# Minibinder design against a Chloroflexota ester cyclase

The target is an ester cyclase from a Chloroflexota bacterium.

Target sequence: MAETVQERNIRLVAEDYYGRVFDQRDLKRAQTLFHEDFINRTHPDWGEVRGPAAIIGVVEMLHDGLSGLKTDIHVIMARDNQVMLWATQTGIHDRDGHIMGKAPDGQRWASKQAHLIAFNDEGQVVEHDAIRNDLISVSRQGEAV

Starting minibinder: MRRYRLIRERIDKGERIKEFEFDGYLVEVNLDGVILFDEDFEDEEEVLEYVEYIVEKMAEFLR

All structures and outcomes here come from computational prediction, and none has been measured in an assay.

## The first helix at target H74 and K112

Trial 1 introduces F37E, and the predicted effect is a tighter hold on the target. F37, in the binder's first helix, lies against target H74, W86 and K112. Glutamate still rests on H74 and W86, but also hydrogen bonds to H74 and T88 and forms a salt bridge with K112. This partly polar patch probably suits a side chain that offers polar partners, which a phenyl ring cannot. The mutant becomes the parent, the best design so far and the base for the next mutation.

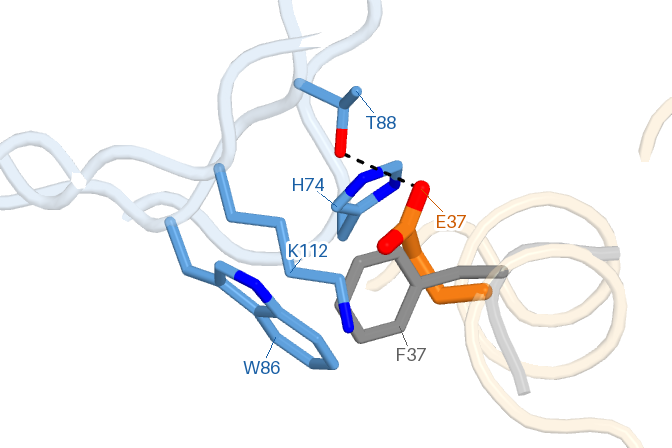
F37E beside target H74, W86, T88 and K112, with the old side chain in gray, the new one in orange and target residues in blue. Dashes in these pictures mark polar contacts in a single prediction; a bond that most other predictions lack is treated as absent in the text.

## The second helix along the target's sheet

In trial 2, I54L weakens predicted binding. Binder I54 only grazes target W86, whereas leucine settles against it. Elsewhere, binder E19 comes close to the like-charged target E7. That repulsion could contribute, but the contacts give no clear explanation for the loss. I54 stays.

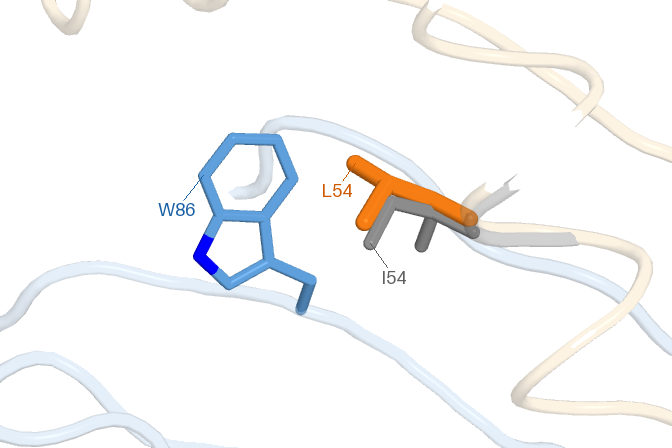
I54L with target W86.

A59P, in trial 3, seems to hurt binding in the model. Binder A59 brushes target M77, and proline has no lasting contact. Binder V51 and I54 now meet M77 and L62 meets target Q82, while V34 and E37 leave W86 and E37 loses its bond to T88. Proline lacks the amide hydrogen that a helix needs, so it may distort this one and shift the binder's seating. The mutation is dropped.

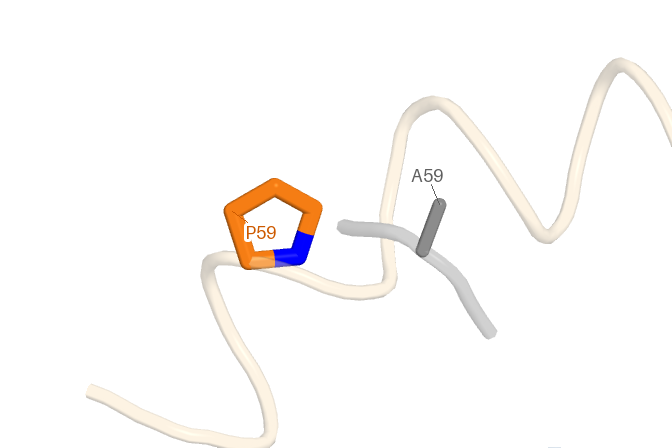
A59P, with the old binder laid onto the new pose and no target residue near enough to draw.

Incorporating F61Y in trial 4 is expected to boost affinity. Binder F61 sits on target M84, and tyrosine keeps that contact while reaching I131. The wider coverage of nonpolar surface may account for the gain, since the hydroxyl makes no evident hydrogen bond to the target. Binder E19 again approaches target E7, so that approach alone need not sink a design. F61Y joins the parent.

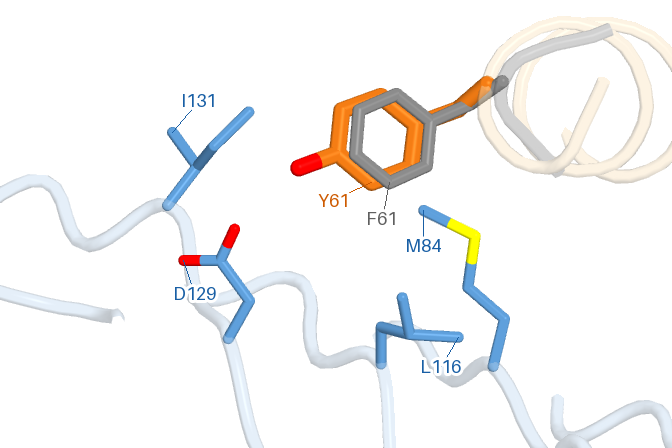
F61Y among target M84, L116, D129 and I131.

## The paired strands

Trial 5 makes V29T, which is predicted to leave the binder far less potent than the parent. V29 is in the binder's third strand, which pairs with the target's strand from H74 to A78, and it lightly touches H74 and V75. Threonine adds a hydrogen bond to the H74 backbone. However, binder R8 loses its salt bridge with target E7, E28 moves from target I76 to I10, and M58 leaves target V75. Replacing a methyl with a hydroxyl may disturb nonpolar packing at the strand junction by more than the new bond repays. V29 is kept.

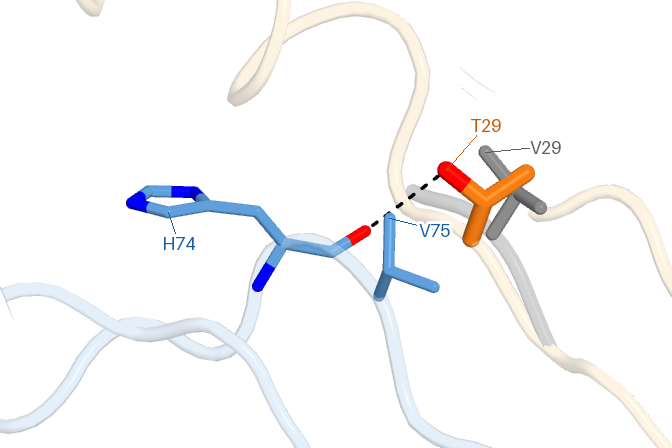
V29T next to target H74 and V75.

The change in trial 6 is L26Y, and the modelled hold is looser. Both residues lie against Q6, E7 and I10 in a target helix, and both share a backbone hydrogen bond with target A78. Nearby, binder V29 gains contact with target V75 while E28 loses its packing on I76. The larger ring finds no new partner and may nudge the strand, though the contacts say little about the cause. The parent keeps L26.

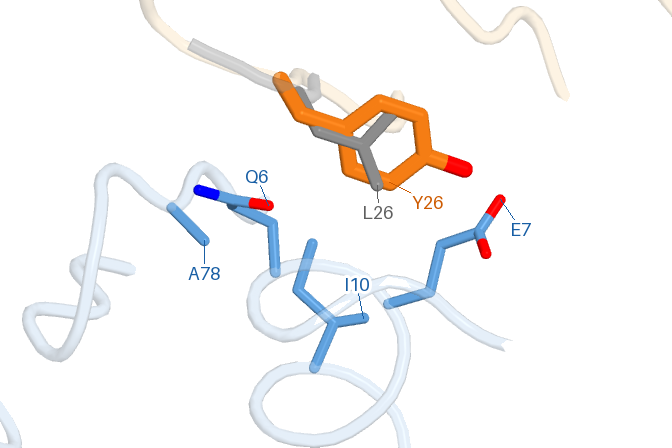
L26Y with target Q6, E7, I10 and A78.

In trial 7, E28K weakens computed binding. Like the binder's glutamate, lysine rests on target I76 and bonds to it backbone to backbone. Binder V29 gains contact with target V75 and M58 loses it. No salt bridge is made or broken, so the contacts do not show why reversing the charge is costly. E28 remains.

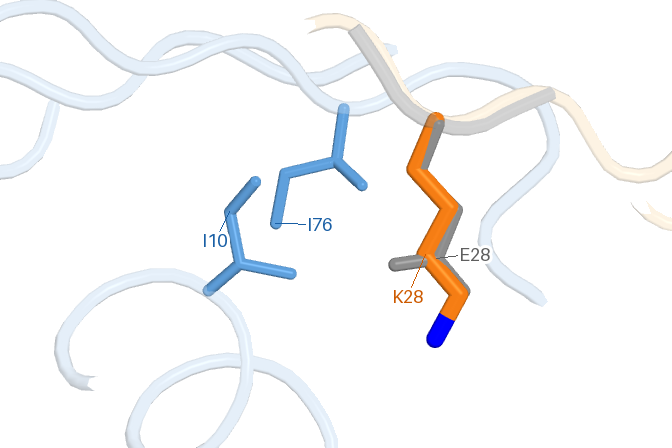
E28K near target I10 and I76.

## The nonpolar face from V75 to I131

L62F, in trial 8, appears to help predicted binding. Near the end of the binder's second helix, L62 touches target M84 and L116. Phenylalanine keeps both and spreads onto A114, H115, D129 and A130. Binder M58 also gains target W86 and A114, although it leaves V75, and E28 loses its packing on I76. The broad ring probably fills space that leucine leaves open across the target's sheet. L62F is carried forward.

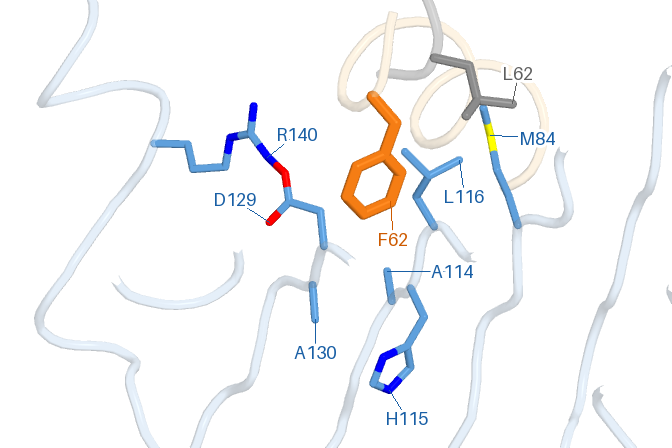
L62F, with the old binder laid onto the new pose, among target M84, A114, H115, L116, D129, A130 and R140.

Incorporating Y25F in trial 9 is predicted to reduce affinity. Y25, in the binder's third strand, lies over target M77, A78 and R79 and hydrogen bonds to R79. Phenylalanine keeps the packing and adds M84, but the bond is gone. Because the mutation removes only the hydroxyl, that group seems useful where the nonpolar face meets the arginine. Y25 stays.

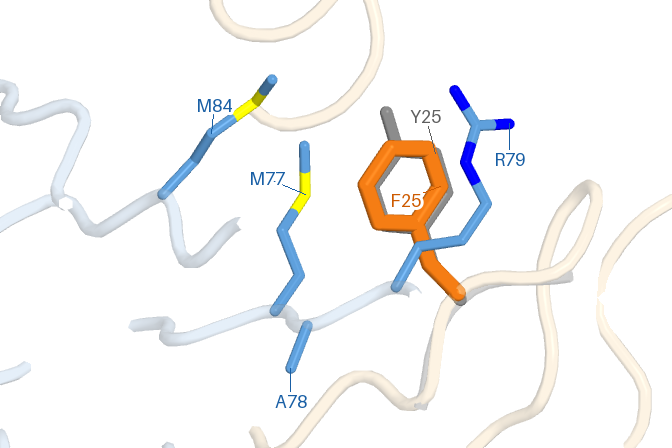
Y25F against target M77, A78, R79 and M84.

With V55I in trial 10, the binder is expected to be about as potent as the parent. V55, in the second helix, contacts target M77, and isoleucine extends to V75 as well. There seems to be room for the extra carbon but little reward for it. The mutation is not adopted.

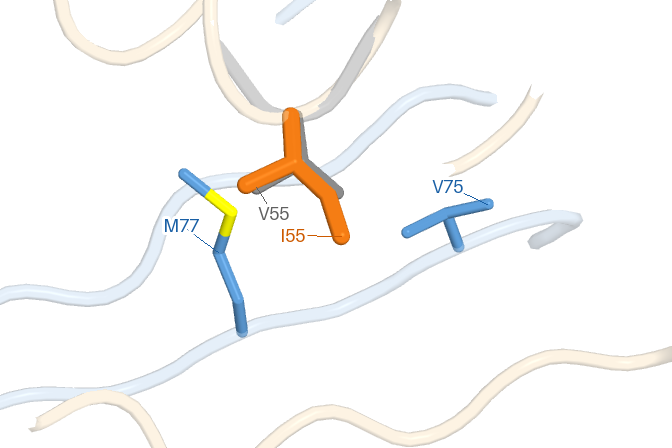
V55I with target V75 and M77.

Trial 11 changes the same helix with V51L, and the predicted hold is much looser. Binder V51 sits snugly on target V75, which leucine hardly touches despite being larger. Binder N30 loses its packing on target H74, E37 on W86 and M58 on M84, while only Y25 gains a contact, with M84. Leucine branches farther from the backbone than valine, and a poor fit here may unsettle several parts of the interface. V51 is retained.

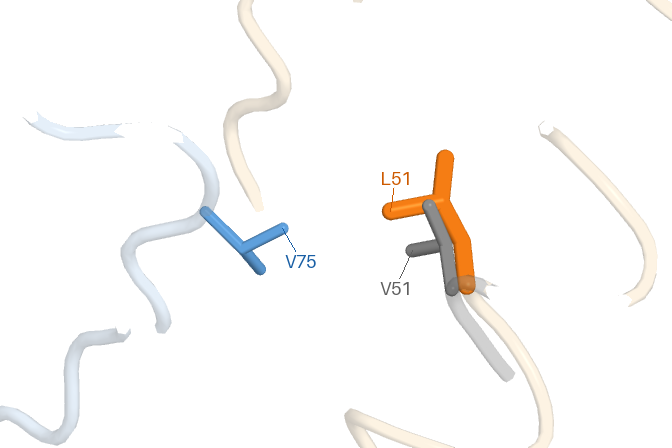
V51L beside target V75.

In trial 12, Y61F leaves modelled binding essentially unchanged. This reverses trial 4, but in a binder that now carries F62, and either ring at position 61 rests on target I131. Tyrosine's earlier advantage may have come from reaching I131, which phenylalanine can also do in this setting. The parent keeps Y61.

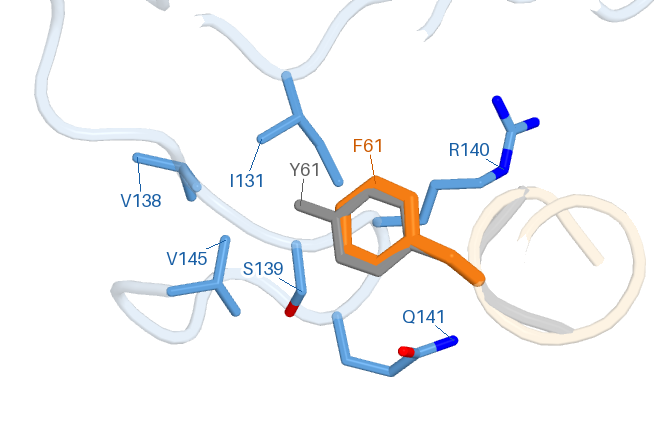
Y61F with target I131, V138, S139, R140, Q141 and V145.

## The two helices around target W86 and M84

E37S, in trial 13, seems not to matter for predicted binding. In this parent, binder E37 packs against target H74 and W86 and hydrogen bonds to T88. Serine keeps only the H74 contact, but a hydrogen bond involving backbone now links it to K112, and binder G33 gains a backbone bond to H74. These may offset the losses, which suggests that a negative charge is not essential here. E37 stays.

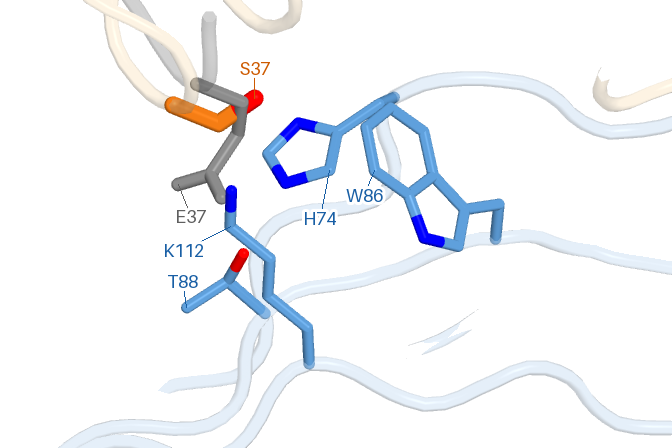
E37S among target H74, W86, T88 and K112.

Incorporating E37D in trial 14 is expected to reduce affinity sharply. Aspartate forms a salt bridge with target K112 but gives up glutamate's contacts with H74, W86 and T88. Binder N30 also loses its packing on H74, and V34 on W86. Shortness alone cannot be the reason, since serine is tolerated. Both glutamate and serine offer a polar group while staying against H74, whereas aspartate may pull toward K112 at the expense of the surrounding fit. The parent again keeps E37.

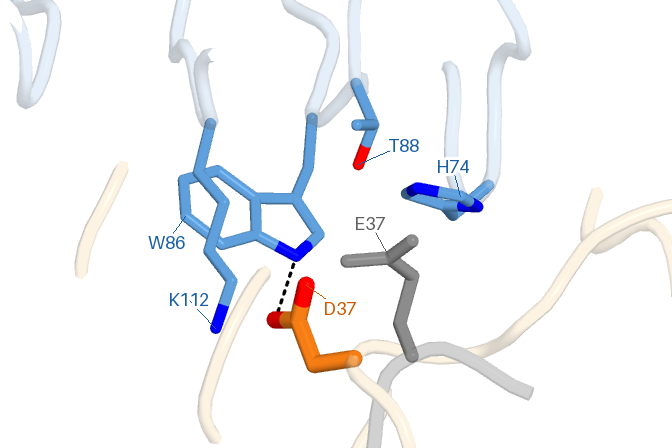
E37D with target H74, W86, T88 and K112.

Trial 15 makes D38I, which is predicted to render the binder more potent than the parent. D38, in the first helix, has no persistent contact with the target. Isoleucine packs onto target W86, and neighbouring E37 regains its salt bridge with K112. Covering the indole with a nonpolar side chain plausibly helps, as may removing a negative charge next to E37. Binder Y25 loses its hydrogen bond to target R79, so a design can improve without that bond. D38I enters the parent.

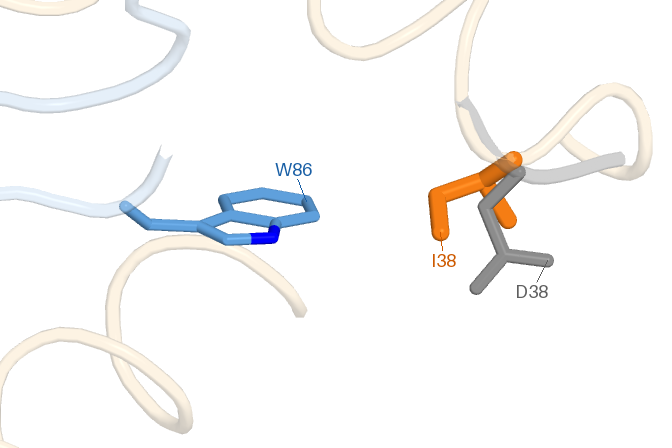
D38I next to target W86.

The change in trial 16 is A59T, and the computed hold is neither tighter nor looser. Binder A59 just skims target M77 and M84, while threonine makes fuller contact with M84. Binder Y25 gains M84 and E37 packs against K112, but M58 leaves M77. Unlike proline, threonine preserves the helix's amide hydrogen, which may be why it is tolerated. A59 is kept.

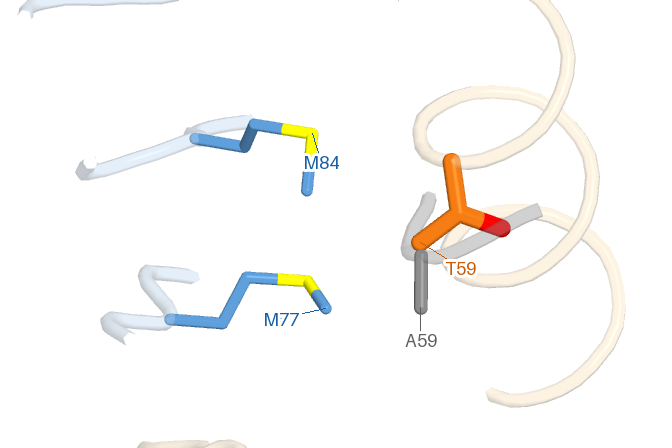
A59T with target M77 and M84.

## The whole interface

The best design overall is F37E+D38I+F61Y+L62F. It is predicted to bind far better than the starting minibinder, and its interface is modelled with confidence.

Final sequence: MRRYRLIRERIDKGERIKEFEFDGYLVEVNLDGVILEIEDFEDEEEVLEYVEYIVEKMAEYFR

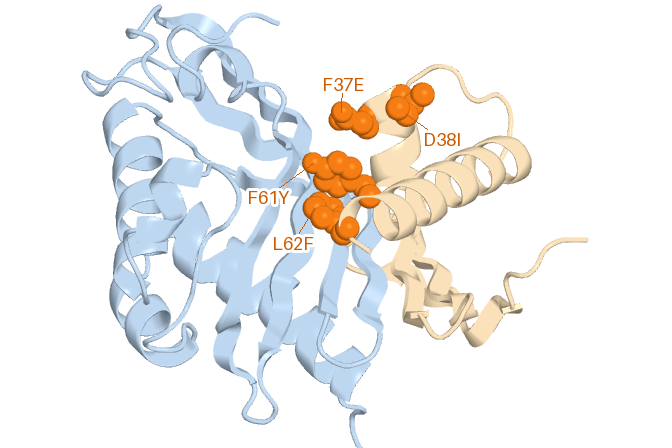
The final complex, with the target in pale blue, the binder in pale orange and the side chains that differ from the start as orange spheres.

The predictions favor a binder that pairs a strand with the target's, through backbone bonds from L26, E28 and N30 to target A78, I76 and H74. Along that strand they prefer tyrosine at 25 beside target R79, leucine at 26 against the target helix, glutamate at 28 and nonpolar valine at 29. Binder R8 and D23 add salt bridges to target E7 and R79.

Across the target's sheet, the predictions favor nonpolar side chains of the proper shape. Binder V34, I38, Y50, I54 and M58 cover W86, V51 fits V75, and valine or isoleucine at 55 meets M77. Phenylalanine at 62 spans the surface around M84, A114 and L116, with either tyrosine or phenylalanine beside it at 61, on I131. Position 37 does best with a polar residue that stays against target H74, either glutamate or serine.

The changes to avoid, according to the predictions, are above all threonine at 29, aspartate at 37 and leucine at 51. Phenylalanine at 25, tyrosine at 26, lysine at 28, leucine at 54 and proline at 59 are also disfavored. A new hydrogen bond or salt bridge is unlikely to pay when the packing around it is lost.